Edits to a minibinder against a MarR family regulator

The target was a MarR family transcriptional regulator from Marvinbryantia.

Target sequence: MKVKLAYYISELRRDFVKECSRKLQEDDLTPGLLYPVLYIGRHPGCSPKELTEALHMDWGLSQRTLDRLVASHLISREKNPLDRRRFSLNLTKEGLQVFQKSHDIIVSWNEEKLALLTPQEQTCLESALKKMLGNGTV

Starting binder sequence: SDSISPEEERRLVAELKRAAAEFEEEPTKRNIYRALRAALKFPDSLFNRAYRYLAANPPISDYFYGN

Folding the sequences together gives this model.
């Protein structure tokens, strides 16, 4: 039991990554681009620093990820007019379509996995995960 | 490329505001996708402003993750 927790997490993540890769293949996107696109769509005008901190990313990785999103024309990165040392991140129109698709992929995968559980199991699972992550009441 | 008449801009803004109000009253998948489609009709030069209107008012972020 205790030996298998990390294994179960790894296998569920692998299943999620496989589903994302399958559904994002035509968009030439990796699953690693998914959460940054979602964050920017939910927080238009956010800074790279805010995104990096919110997603718990390494700074170098986050900058390379943002560079890829700009190069793919999914986001814009412009100097903040109130603080020219910082950038402001926004979705493009193409980025909004990817944002919408990414959200639908996540919701669909979540629903598919949760459908295997009773309502009580779903409540217990959420509570247990929150405790393990140190969020408790969130 | 992305220029539109003031009359067409007013029409797109009115459509966007109607869709946003409809989503605020009834926050369904249909209504949020209708609102997003309204924003997509704006030319590229105006799209960021149209989308930010939706993201701030009503707060569509409550519909996507993190609510």
């Amino acid at each position: 039991m205790k030996v298998k927790l990390a294994y179960y997490i790894s296998e569920l993540r692998r299943d999620f990554v496989k589903e994302c890769s399958r559904k994002l293949q035509e968009d030439d996107l990796t699953p690693g681009l998914l959460y940054p696109v979602l964050y920017i769509g939910r927080h238009p005008g956010c800074s790279p620093k805010e995104l990096t901190e919110a997603l718990h990313m390494d700074w170098g990785l986050s900058q390379r990820t943002l560079d890829r999103l700009v190069a793919s024309h999914l986001i814009s990165r412009e100097k903040n007019p109130l603080d020219r040392r910082r950038f402001s991140l926004n979705l493009t129109k193409e980025g909004l379509q990817v944002f919408q698709k990414s959200h639908d992929i996540i919701v669909s995968w979540n629903e598919e996995k949760l459908a295997l559980l009773t309502p009580q199991e779903q409540t217990c699972l959420e509570s247990a995960l929150k405790k393990m992550l140190g969020n408790g009441t969130v | 490329s992305d220029s539109i008449s003031p009359e067409e801009e007013r029409r797109l803004v009115a459509e966007l505001k109607r869709a946003a109000a409809e989503f605020e009253e009834e926050p369904t998948k249909r209504n949020i996708y209708r609102a997003l489609r309204a924003a997509l009709k704006f030319p590229d030069s105006l799209f960021n402003r149209a989308y930010r209107y939706l993201a701030a008012n009503p707060p569509i972020s409550d519909y996507f993750y993190g609510n």

All structures and binding outcomes described here were predicted by computation, and none was measured.

1. R52V made predicted binding about the same. In the binder's third helix, R52 had rested against target P44, and valine did likewise, suggesting that this contact needed neither a long side chain nor a positive charge. The starting design remained the reference.

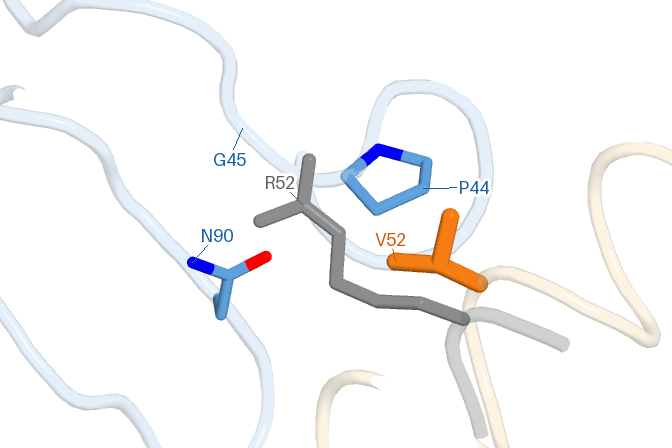
R52V beside target P44, G45 and N90, with the old side chain in gray, the new one in orange and target residues in blue. Each close-up shows one of several predicted models, with close polar atoms joined by dashes; the discussion ignores those that don't recur across predictions.

2. The F42E variant's engagement with the target likely faded sharply. Binder F42, in a loop, had hydrogen-bonded to target K93 through its backbone, whereas the variant could not be placed reliably. Glutamate offers the same backbone, so the ring may have helped hold the loop in shape.

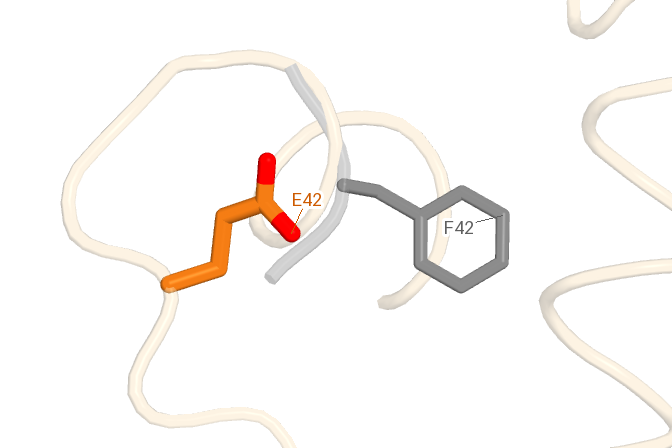
F42E, with the variant laid onto the reference pose.

3. For the Y33F variant, the predicted affinity declined steeply, and the binder's position became uncertain. Y33, in its second helix, had lain against target Q100 and hydrogen-bonded to target D104. Phenylalanine lacks only the hydroxyl, which pointed to that bond as an important anchor.

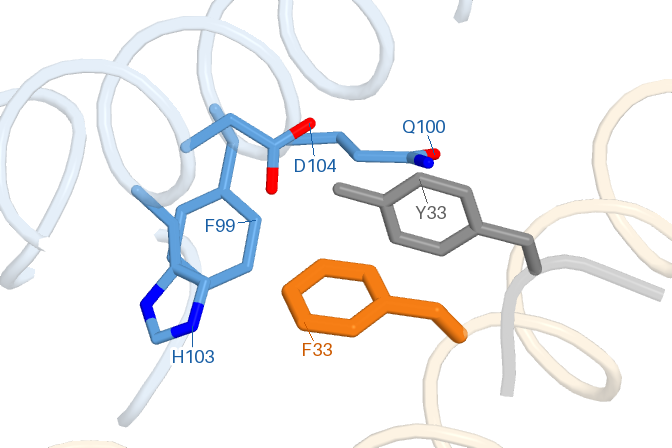
Y33F near target F99, Q100, H103 and D104.

4. When the binder took on K29Y, the result was a predicted loss of binding. K29, in the second helix, had only grazed target D104. Tyrosine reached target H103 and V107, but binder Y65 stopped packing against target R42, a trade that may have been unfavorable.

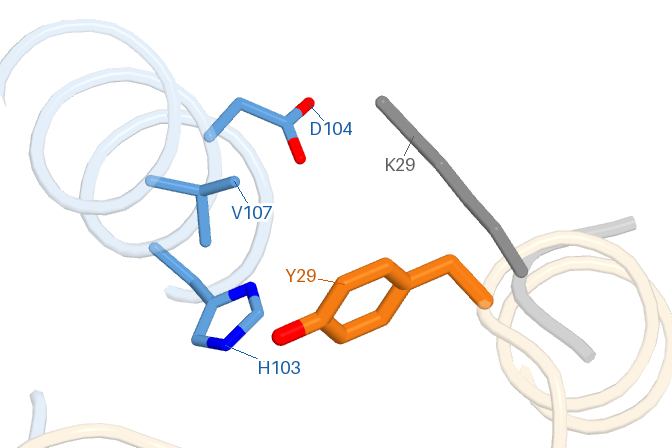
K29Y with target H103, D104 and V107.

5. Y65F made little difference to modelled binding and was not kept. In the binder's fourth helix, Y65 had touched target L38, R42 and I106, with a backbone hydrogen bond to R42. Phenylalanine retained only the packing against R42, so the other contacts apparently contributed little.

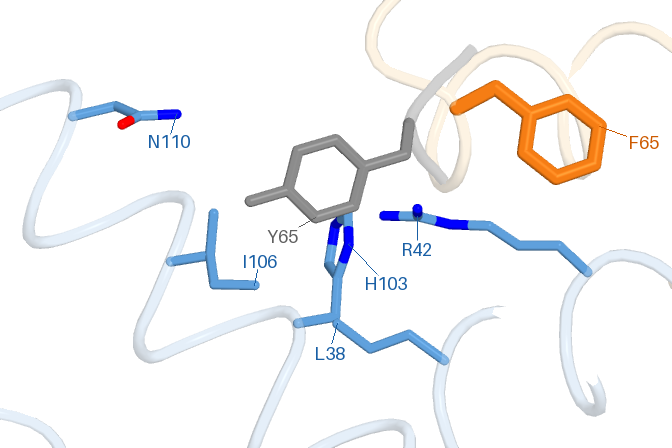
Y65F among target L38, R42, H103, I106 and N110.

6. The F47D/R52Y variant's engagement with the target likely faded greatly, and no dependable arrangement of the complex emerged. In the binder's third helix, F47 had covered target T92, K93 and L96, while R52 had met target P44. Putting a charge where a nonpolar ring had been was a plausible cause, but the pair left the blame unresolved.

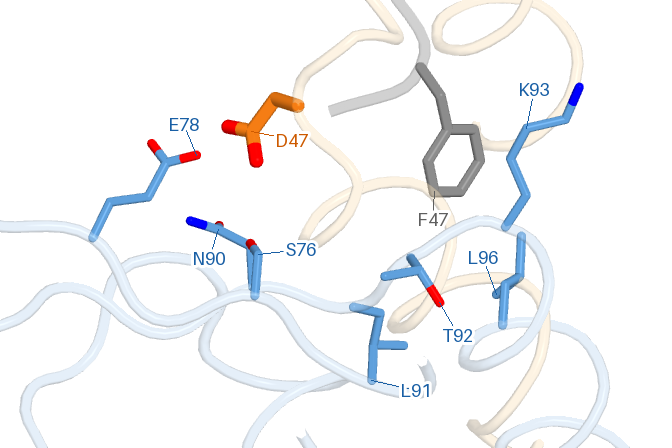
F47D laid onto the reference pose, near target residues including T92, K93 and L96.

7. For the Y51W variant, the computed affinity improved. Y51, in the binder's third helix, had contacted target G41, P44 and L96 and hydrogen-bonded to the G41 backbone. Tryptophan, also a hydrogen-bond donor, preserved that bond and exchanged P44 for target F99, while binder Y63 settled against target H103. The larger ring probably filled this hydrophobic patch better. This variant became the reference.

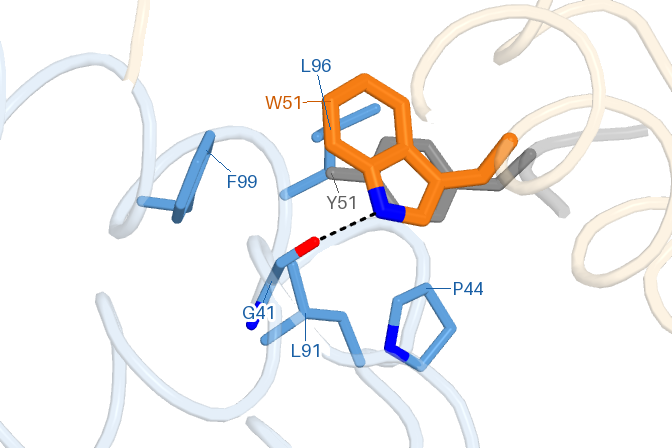
Y51W with target G41, P44, L91, L96 and F99.

8. With Y63I in the binder, the expected result was a large loss of binding. Y63, in the fourth helix, had leaned on target H103, but with isoleucine the binder had no trustworthy placement. A short, branched side chain may have been a poor substitute for a flat ring against histidine.

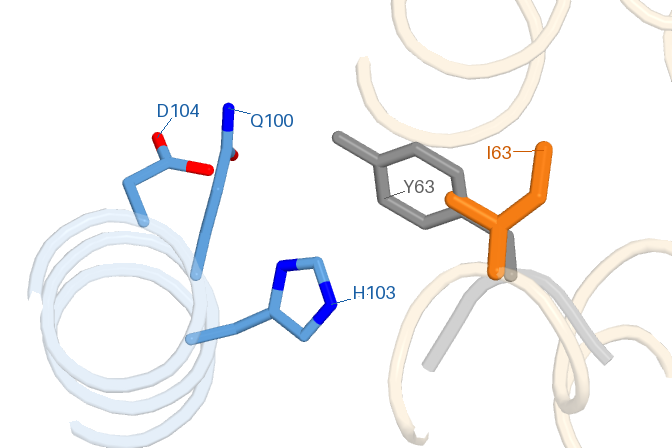
Y63I near target Q100, H103 and D104.

9. A55E made predicted binding weaker. This third-helix position touched target P44 both before and after. Elsewhere, binder Y65 gained target I106, but binder W51, Y63 and Y65 lost their packing against target G41, H103 and R42, respectively. The larger, charged side chain may have nudged the binder out of position.

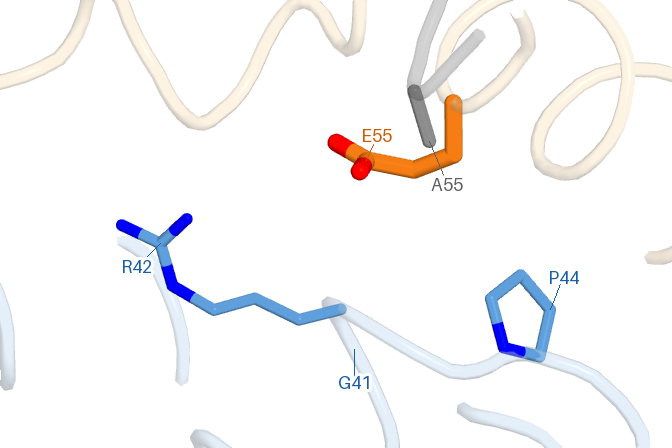
A55E beside target G41, R42 and P44.

10. The W51Q variant's engagement with the target likely faded. Glutamine gave up target G41, L96 and F99, instead touching target L91 and hydrogen-bonding to its backbone. Binder L40 gained target Q97, but binder R52 and Y63 came away from target P44 and H103. A hydrogen bond apparently could not replace the broad aromatic surface.

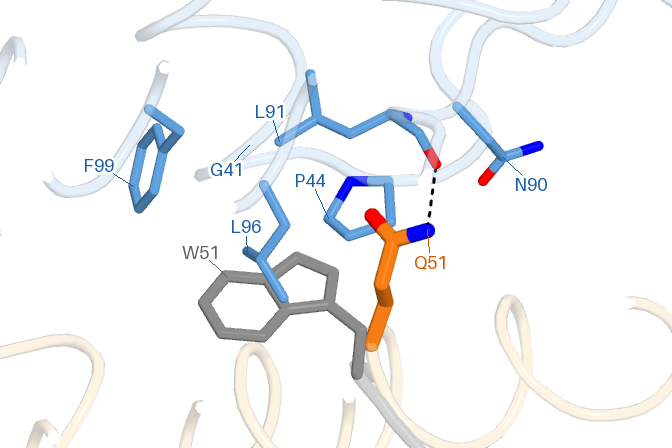
W51Q among target G41, P44, N90, L91, L96 and F99.

11. For the L40G variant, the modelled affinity declined severely, and the complex was poorly defined. L40, in the binder's second helix, had nestled against target K93 and L96, with a backbone hydrogen bond to K93. Glycine removed the nonpolar side chain and may also have loosened the helix.

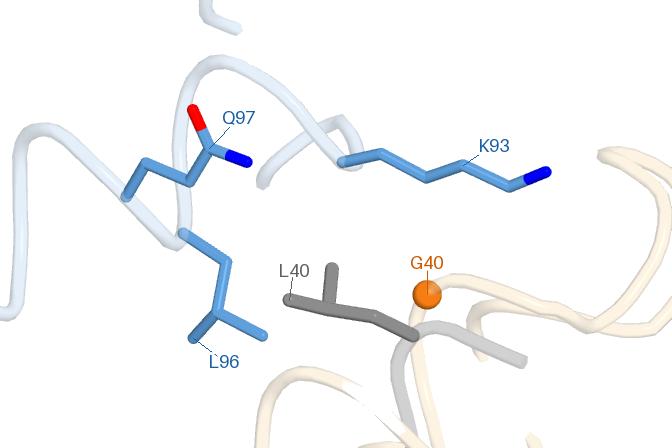
L40G with target K93, L96 and Q97.

12. When the binder took on F47N, the result was a large predicted loss of binding. The ring that had covered target T92, K93 and L96 was gone, and no reliable binding geometry was found. This single edit suggested that losing F47 could also have been enough to explain variant 6.

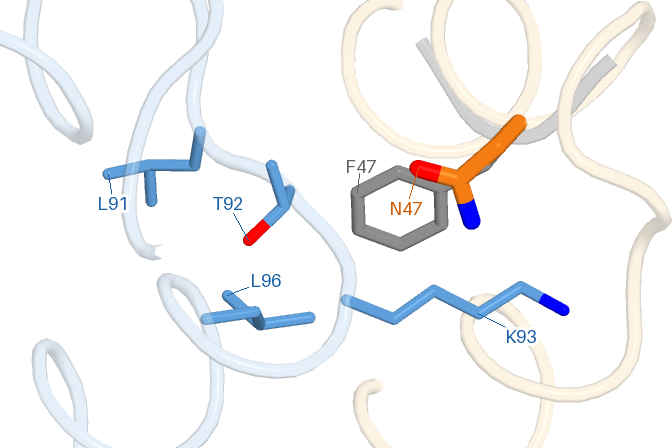
F47N laid onto the reference pose, beside target L91, T92, K93 and L96.

13. R52E made computed binding weaker. Glutamate touched target P44 just as arginine had, so the contacts did not explain the decline. Since valine had been tolerated in the starting design, the added negative charge was a likelier cause than the missing arginine.

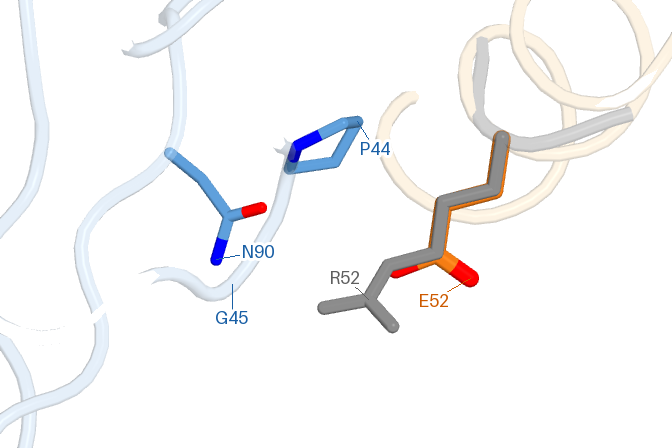
R52E near target P44, G45 and N90.

14. The Y63R variant's engagement with the target was predicted to fade. Arginine left target H103 without finding a lasting partner, and binder F64 lost its backbone hydrogen bond to target R42. Together with Y63I, this suggested a preference for an aromatic ring at position 63.

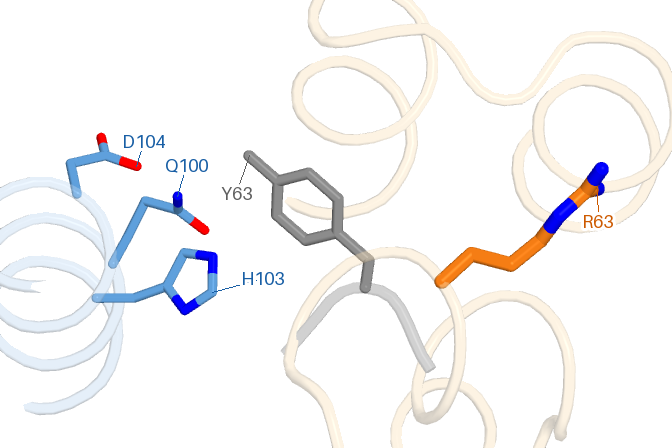
Y63R with target Q100, H103 and D104.

15. For the F64Y variant, the predicted affinity improved. F64, in the binder's fourth helix, had lain against target F99 and H103. Tyrosine kept both, replaced the backbone hydrogen bond to target R42 with packing, and both touched and hydrogen-bonded to target Q100. Binder K29 also formed a salt bridge with target D104, and binder L40 reached target Q97. The hydroxyl probably added a polar anchor without sacrificing the ring's fit. This variant, carrying Y51W/F64Y, became the reference.

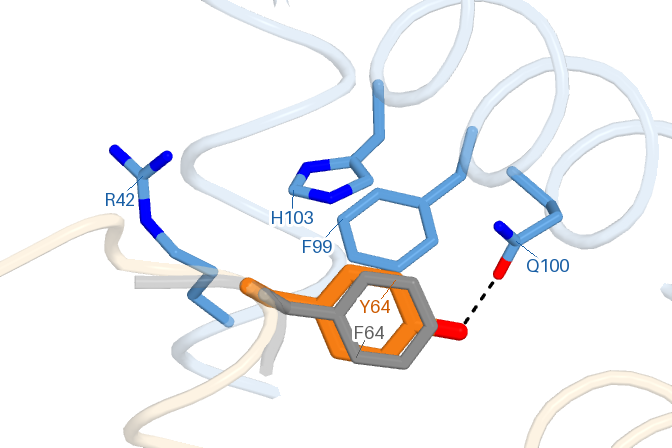
F64Y among target R42, F99, Q100 and H103.

16. With N48Q in the binder, the result was essentially no change in predicted binding. In the third helix, the longer amide maintained the contact with target N90 and added a hydrogen bond to target S76. That bond may only have replaced one to water. The edit was not carried forward.

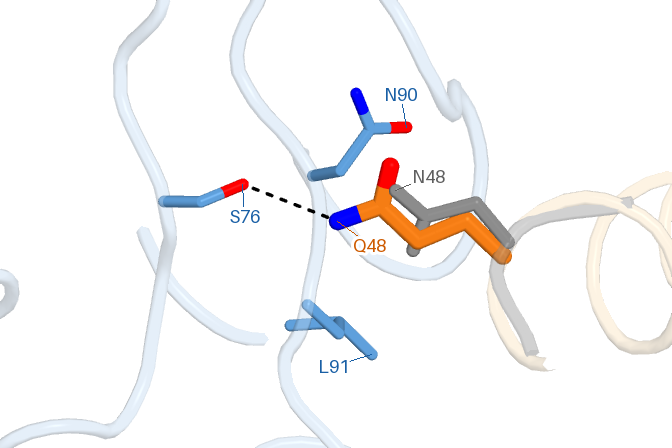
N48Q beside target S76, N90 and L91.

17. F42L/Y64F made modelled binding much weaker. Binder L42 retained the backbone hydrogen bond to target K93. Binder F64 lost the hydrogen bond to target Q100 and returned to a backbone bond with target R42. Undoing F64Y probably explained part of the drop, and its size hinted that F42L also hurt, although the contacts at position 42 showed no reason why.

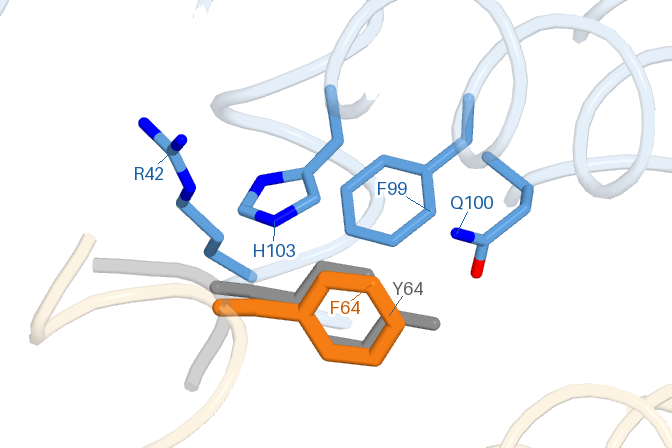
Y64F near target R42, F99, Q100 and H103.

18. The L36V/N67V variant's engagement with the target was predicted to intensify. In the binder's second helix, V36 kept leucine's contact with target L96 but released target Q100. At the binder's end, V67 brushed target V107, where asparagine had lacked a stable partner. Binder Y33 also gained packing against target D104. A smaller residue at 36 may have let Y33 settle, or the nonpolar end may have helped, but neither edit was tested alone. This variant became the reference.

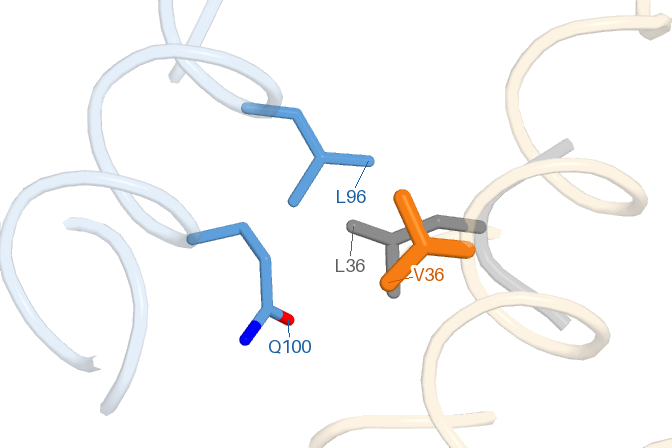
L36V with target L96 and Q100.

The best design was variant 18, which carried L36V/Y51W/F64Y/N67V. It was predicted to bind far better than the starting design, with a confidently modelled interface.

Final binder sequence: SDSISPEEERRLVAELKRAAAEFEEEPTKRNIYRAVRAALKFPDSLFNRAWRYLAANPPISDYYYGV

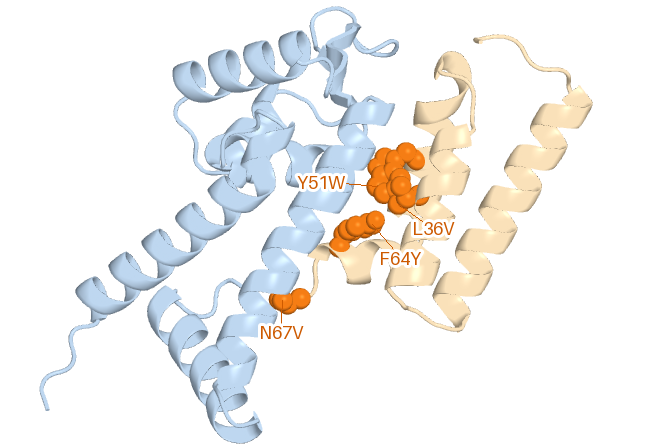
The final complex, with the target in pale blue, the binder in pale orange and side chains that differ from the start as orange spheres.

Overall, the predictions favored a binder that covered target K93, L96, F99 and H103 with nonpolar and aromatic side chains. Binder L40 and F47 carried the patch around K93 and L96, alongside V36 and a salt bridge from binder D44 to K93. Rings able to form hydrogen bonds did best at binder positions 33, 51 and 64: tyrosine toward target D104, tryptophan toward the target G41 backbone, and tyrosine toward target Q100. The predictions also favored keeping binder Y63 against target H103, and binder F42 even though it bonded only through its backbone. Valines at 36 and 67 were supported only as a pair.

N48Q, R52V and Y65F were tolerated without predicted gain. The changes to avoid were small or polar replacements at binder 40 and 47, loss of the ring at 42, 51 or 63, loss of the hydroxyl at 33 or 64, tyrosine at 29, and glutamate at 52 or 55 beside target P44.